# Shaping a minibinder against a uracil-DNA glycosylase-like domain

The target is a bacterial protein containing a uracil-DNA glycosylase-like domain, and the starting design is an 82-residue minibinder. All structures and binding outcomes described here come from computation, not from experiment.

Target sequence: MEAVRIEHPLEPIYAVDSRVLVLGTMPSPKSREIGFYYGHPQNRFWKVMGALFDEPEPLGIEGRTAFLYAHGIALWDVLSSCAIVGASDASIVDPVANNLSRIAEAAPLEAVFTTGSKATALYRRFGAPQLPGLAHTGLPSTSPANARMRLDDLVKAYLPIRETLERRDGGGR

Starting design: MRRRRRRTKRETIAPGISIEIERDDEGARWYVNISNENGRRRVEMPGKDLEMMRAIAELYVAYLLKRGFDFDLPDVDERRRR

Co-folded model of the target and the binder:
Amino acid sequence: MEAVRIEHPLEPIYAVDSRVLVLGTMPSPKSREIGFYYGHPQNRFWKVMGALFDEPEPLGIEGRTAFLYAHGIALWDVLSSCAIVGASDASIVDPVANNLSRIAEAAPLEAVFTTGSKATALYRRFGAPQLPGLAHTGLPSTSPANARMRLDDLVKAYLPIRETLERRDGGGR
Amino acid sequence: MRRRRRRTKRETIAPGISIEIERDDEGARWYVNISNENGRRRVEMPGKDLEMMRAIAELYVAYLLKRGFDFDLPDVDERRRR
Repeated sequence: MEAVRIEHPLEPIYAVDSRVLVLGTMPSPKSREIGFYYGHPQNRFWKVMGALFDEPEPLGIEGRTAFLYAHGIALWDVLSSCAIVGASDASIVDPVANNLSRIAEAAPLEAVFTTGSKATALYRRFGAPQLPGLAHTGLPSTSPANARMRLDDLVKAYLPIRETLERRDGGGR
Repeated sequence: MRRRRRRTKRETIAPGISIEIERDDEGARWYVNISNENGRRRVEMPGKDLEMMRAIAELYVAYLLKRGFDFDLPDVDERRRR
């Protein structure tokens, strides 16, 4: 019921050859319990990711991590801490952003994608100044709370991730 | 202070491909060094123990091989990315 301060408990997932960065707001309570991103069984993120590349949904911490590395996808969230009521992004107060430049300095990022309108708004305010010159696209939330979008709607909306990765001219390293 | 830096012996996991797993005590960070004849790739990976890291590394290499990744290319860590 009351807002509770949370610290982001997960390490970012990235490699020195990651080309896109995908950011949510903060891991859900279920993802924090499981210890991995988008861990709620009803979250469609991993189903979307598998479908995006015409591959089976990656499963488990190991499979999901390997999937991200193989496709050049880095994964983190905009916030390092905030106060929140339950799992609702709309109830976030007192946000503190992650140091996103840490990833851009370590990997040849070409684009940033945010999952959901709250992550998009927070990125524009606190993240974009850290990553000047990187293209940014806001994507719809894969949370079950976004019930209006079906899996195929989400896959279509997420196509810009695949399109970026299919380009061979990734810029300087 | 947690356990110090440790690095496993180099292990061949596919023809011409070897791995070496390393833990940095300071941040509980894990690294996988993946090598072929043309170079190597060092990847920071989230993990809780050596067994998990080995599983992630094997799956990663399997993904790359399935997709036809050309391991003749230089290791990304070695390509003047500094």

The binder lays its first helix against a target helix running from I61 to H71. Binder M52, A55, I56 and L59 gather around target E62, while binder Y60, Y63 and L64 cover target A70 and its neighbours. Alongside, the binder's fifth strand runs past target A15 and makes a backbone hydrogen bond from position 44 to target Y69. Salt bridges join binder R41 to target D17 and binder R67 to target E55.

Substitutions always refer to the binder, and each mutant is made from, and compared with, the best design so far.

## 1. Positions 43 and 48

With V to L at position 43 and K to F at position 48, predicted affinity is higher. On the fifth strand, L43 trades valine's contact with target A15 for one with target Y69. In the following loop, F48 reaches target F36 and I61, where lysine had no lasting partner. Binder E44 also gains a salt bridge to target R102. Added hydrophobic burial plausibly explains the gain, though the substitutions are not separated. Both are carried forward.

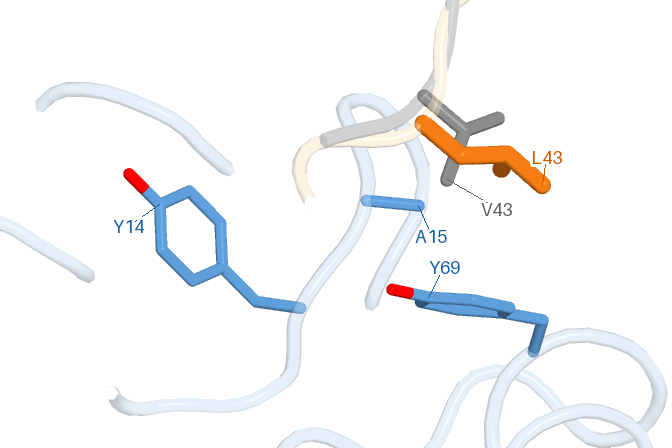
V to L at position 43 near target Y14, A15 and Y69, with the old side chain gray, the new one orange and target residues blue. Here and below, any dashes link polar atoms that lie close in one sampled model; some don't hold up in repeat predictions, and the text doesn't count them.

## 2. Positions 44 and 59

E to D at position 44 and L to Y at position 59 leave predicted affinity about the same. The shorter acid keeps the backbone bond to target Y69 but loses target Y14 and R102. On the helix, Y59 spreads from target E62 onto G63 and A66, and the pose shifts. Gains and losses may cancel, and neither change is kept.

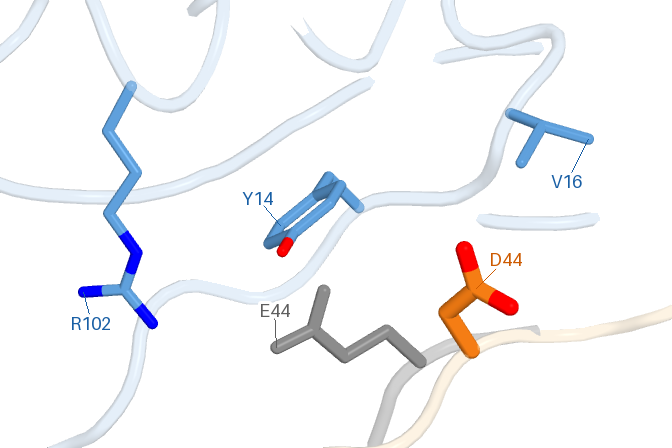
E to D at position 44, with target Y14, V16 and R102.

## 3. Positions 43, 56 and 59

Combining L to I at position 43, I to L at position 56 and L to A at position 59 is predicted to impair binding. The mutant cannot be placed reliably on the target. Previously, binder L43 touched target Y69, L59 touched target E62, and I56 spanned target E62, T65, A66 and Y69. This mutant alone cannot show which disturbance matters.

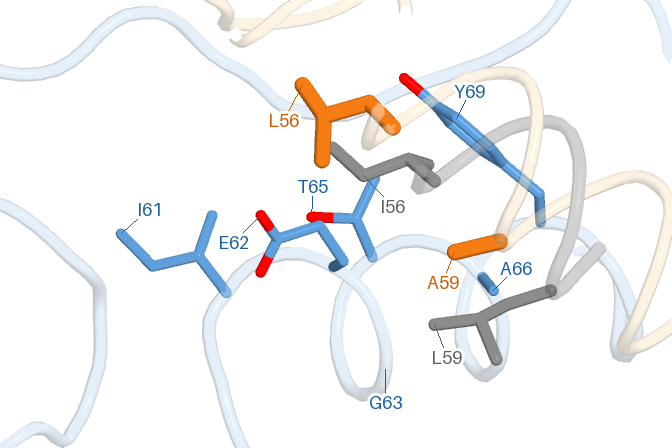
I to L at position 56 and L to A at position 59, with target I61, E62, G63, T65, A66 and Y69.

## 4. Position 56

On its own, I to L at position 56 gives a poorer predicted binder. Again the binding mode is uncertain, so this substitution could account for the previous result. Leucine matches isoleucine in size but branches farther from the backbone, which suggests that the surface around target T65 and A66 is selective about shape.

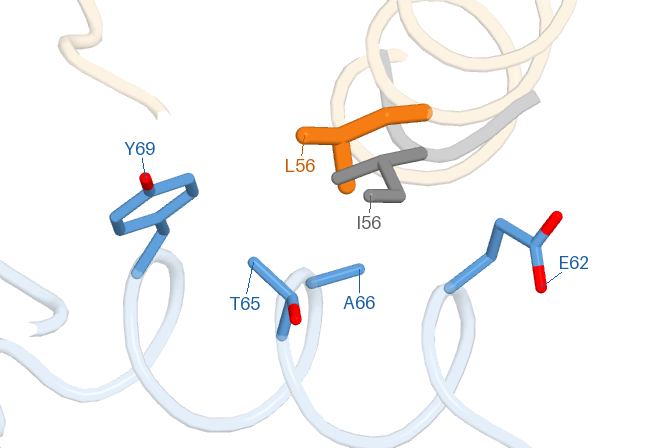
I to L at position 56, with target E62, T65, A66 and Y69.

## 5. Positions 63 and 79

The predicted effect of Y to R at position 63 and R to K at position 79 is neutral. On the helix, R63 replaces tyrosine's hydrogen bond to target E55 with a salt bridge, still covers target A70, and exchanges target H71 for F67. Loop position 79 has no stable contact either way, and binder E44 loses its salt bridge. Tyrosine appears replaceable, but the best design so far stands.

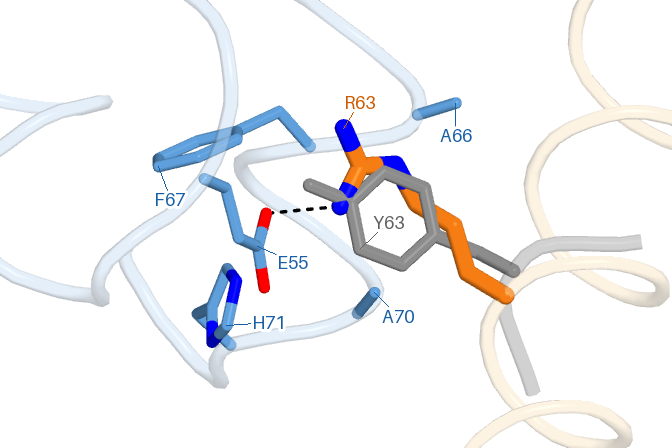
Y to R at position 63, with target E55, A66, F67, A70 and H71.

## 6. Positions 42, 43 and 56

A mutant with R to F at position 42, L to I at position 43 and I to V at position 56 performs about equally in silico. Strand residue F42 rests on target V16 and pairs with its backbone, where arginine only grazed it. Binder I43 and V56 preserve their predecessors' contacts. Valine shares isoleucine's branching near the backbone, which may be why it is tolerated where leucine is not. Nothing is carried forward.

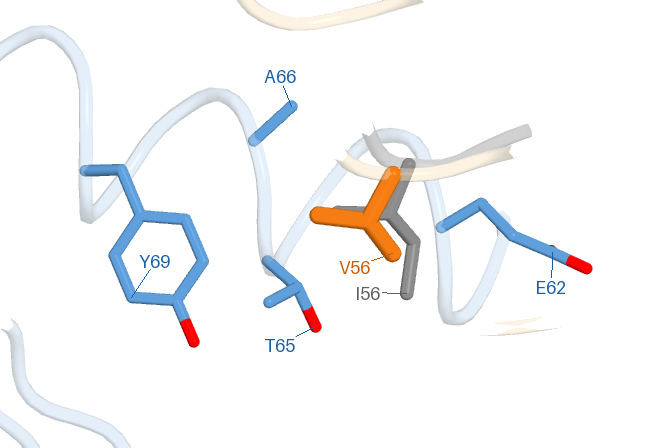
I to V at position 56, with target E62, T65, A66 and Y69.

## 7. Positions 60, 63 and 82

With Y to F at positions 60 and 63 and R to H at position 82, predicted affinity is far lower. No dependable complex emerges. Binder Y60 had covered target A66, Y69 and A70, and Y63 had hydrogen-bonded to target E55, while terminal R82 had no lasting partner. Since position 63 has already accepted arginine, the hydroxyl of Y60 may matter, but the cause is not isolated.

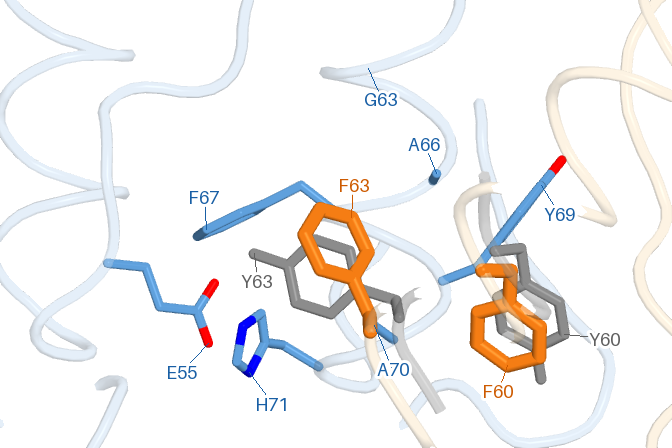
Y to F at positions 60 and 63, with target E55, G63, A66, F67, Y69, A70 and H71.

## 8. Positions 43, 69 and 74

L to S at position 43, F to S at position 69 and P to M at position 74 make little predicted difference, and are not kept. Serine 43 gives up the contact with target Y69, and the neighbouring backbone bond also disappears. The two loop positions had little or no target contact. Packing from position 43 seems dispensable, hinting that F48 contributes more to the first mutant's gain.

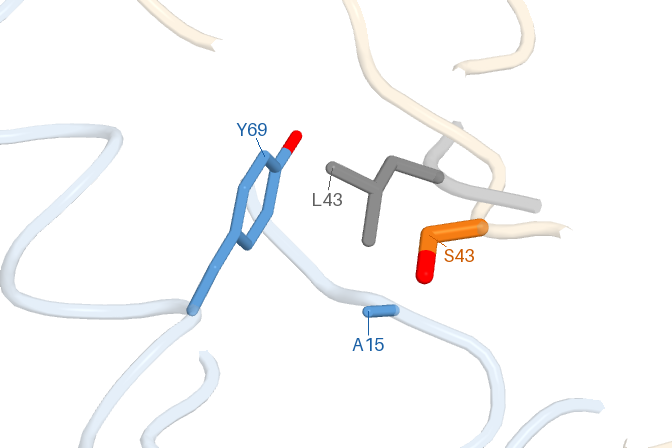
L to S at position 43, with target A15 and Y69.

## 9. Positions 29 and 43

The mutant with R to N at position 29 and L to P at position 43 underperforms in silico. Its placement is unresolved. Binder R29, on the fourth strand, had formed a salt bridge with target E11, though it also lay near the like charge of target R102. Because serine is tolerated at position 43, backbone distortion by proline or the missing salt bridge is a likelier cause than lost leucine packing.

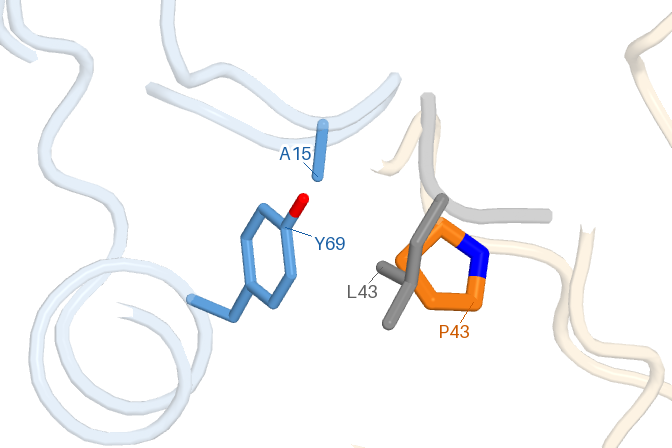
L to P at position 43, with target A15 and Y69.

## 10. Position 82

R to F at position 82 leaves predicted binding essentially unchanged and is not kept. Neither terminal side chain settles on the target. Binder E44 loses target R102 and binder F48 loses target F36, suggesting that these contacts are marginal.

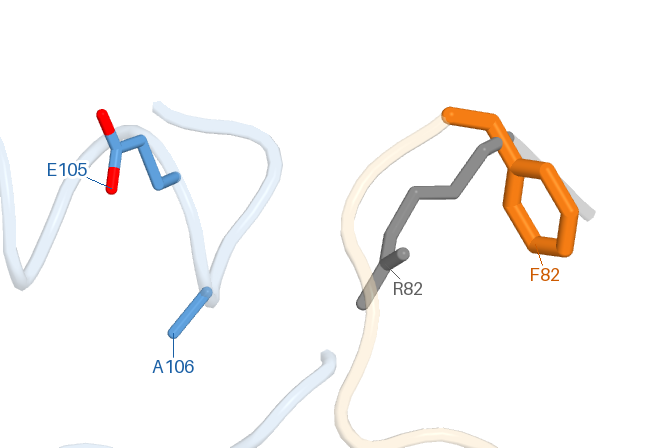
R to F at position 82, with target E105 and A106.

## 11. Position 82

R to K at position 82 yields a comparable predicted binder. The charge is conserved and the tail still makes no lasting contact there, so the best design so far stays.

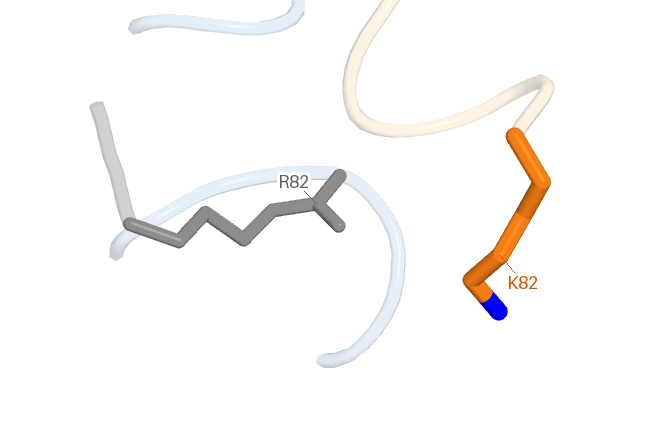
R to K at position 82, with the old binder laid onto the new pose and no target residue close enough to draw.

## 12. Positions 44, 52 and 79

For E to G at position 44, M to N at position 52 and R to I at position 79, the predicted effect is negative. The complex is no longer well defined. Glycine removes the side chain that met target Y14 and R102 and may loosen the strand. Asparagine puts a short polar group where methionine lay against target I61 and E62. Either could be responsible, while position 79 had no contact to lose.

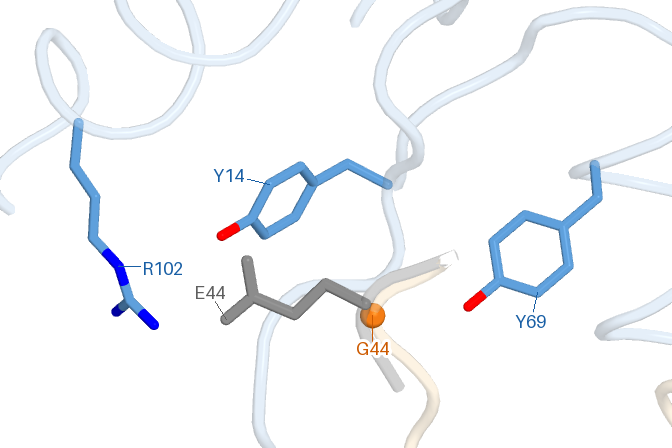
E to G at position 44, with target Y14, Y69 and R102.

## 13. Position 79

Alone, R to I at position 79 has a neutral predicted effect and is not kept. Binder I79 and V76 now touch target V16, while binder E44 lets go of target Y14 and R102. The previous mutant's decline therefore probably arises at position 44, position 52 or both.

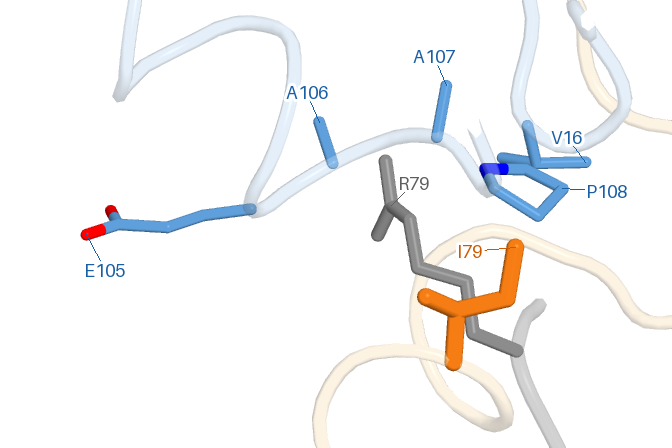
R to I at position 79, with target V16, E105, A106, A107 and P108.

## 14. Positions 49, 63 and 71

Together, D to T at position 49, Y to L at position 63 and F to L at position 71 are predicted to improve binding. L63 gives up tyrosine's contacts with target E55 and H71 and sits on target A66 and A70, small nonpolar residues that plausibly suit leucine. Binder R67 gains a hydrogen bond to the backbone of target A70. Loop positions 49 and 71 stay off the target but could act indirectly, so the credit cannot be assigned. All three are carried forward.

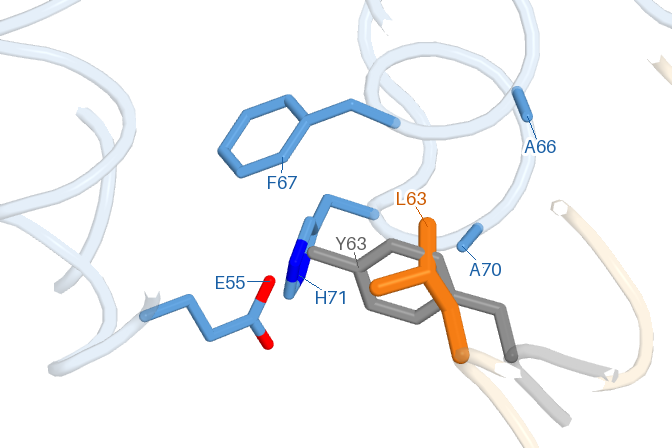
Y to L at position 63, with target E55, A66, F67, A70 and H71.

## 15. Positions 45 and 52

M to F at position 45 and M to L at position 52 produce a poorer predicted binder. Loop residue 45 still meets target Y69, and helix residue 52 still meets target I61 and E62. The contacts do not explain the decline.

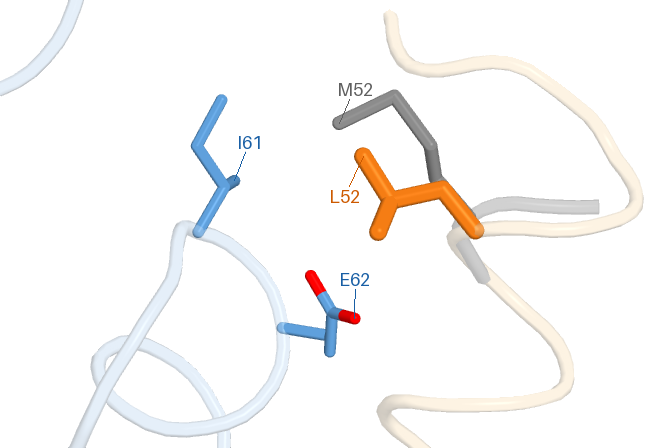
M to L at position 52, with target I61 and E62.

## 16. Position 44

E to P at position 44 outperforms the best design so far in silico by a large margin. By this stage, glutamate contributes only the backbone bond to target Y69. Proline keeps that bond, presumably through its carbonyl, and nestles its ring against target Y14, A15 and Y69. Nonpolar packing and a stiffer backbone probably outweigh the loss of binder R29's salt bridge and of binder M45 and I56 contacts with target Y69. The substitution is carried forward.

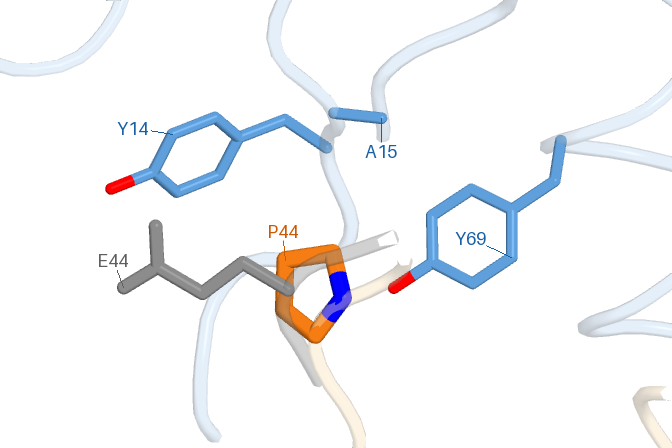
E to P at position 44, with target Y14, A15 and Y69.

## 17. Positions 41, 64 and 67

R to W at position 41, L to Q at position 64 and R to E at position 67 are predicted to impair binding severely. No credible arrangement is found. The changes remove the strand's salt bridge to target D17, make a helix contact with target A70 polar, and replace the arginine that engaged target A70 and H71 with an acid near target E55. Each is a plausible cause, and none is tested alone.

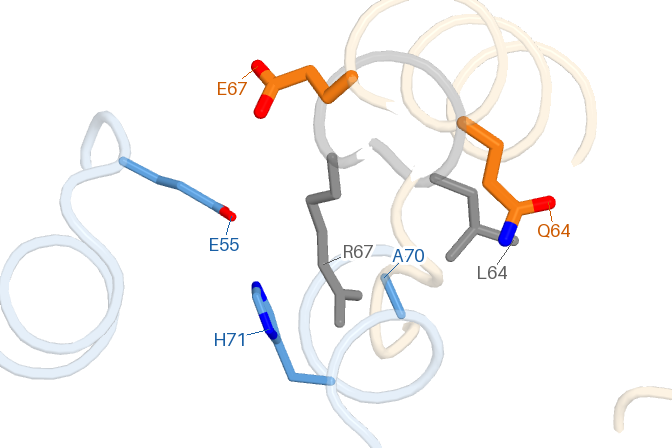
R to E at position 67 and L to Q at position 64, with the mutant laid onto the earlier design's pose beside target E55, A70 and H71.

## What the predictions favor

The best design overall is mutant 16, a far better predicted binder than the starting design, with a confidently modelled interface. It carries the substituted residues L43, P44, F48, T49, L63 and L71.

Final design: MRRRRRRTKRETIAPGISIEIERDDEGARWYVNISNENGRRRLPMPGFTLEMMRAIAELYVALLLKRGFDLDLPDVDERRRR

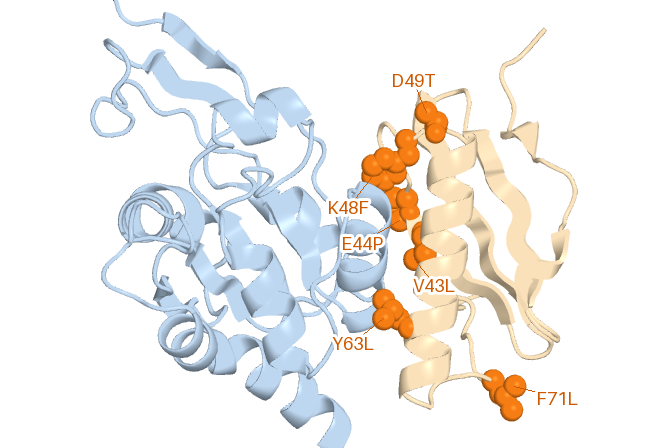
The whole final complex, with the target pale blue, the binder pale orange and side chains that differ from the start as orange spheres.

The predictions favor close, largely nonpolar coverage of the target helix from I61 to H71. The clearest single gain is proline at binder position 44, against target Y14, A15 and Y69. Position 56 appears to need a β-branched side chain, isoleucine or valine, over target E62, T65 and A66. Phenylalanine at 48, on target I61 and T65, and leucine at 63, on target A66, F67 and A70, are favored as parts of combined changes.

Binder M52, Y60 and L64 are worth retaining, as are R41 opposite target D17 and R67 beside target A70 and H71, although this evidence comes from grouped substitutions. Position 43 accepts several side chains, and changes at 79 and 82 bring no predicted benefit.

The clearest thing to avoid is leucine at 56. With less certainty, the predictions also disfavor proline at 43, glycine at 44, phenylalanine at 45 or 60, polar residues at 52 or 64, and giving up the arginines that face the target's acidic edges.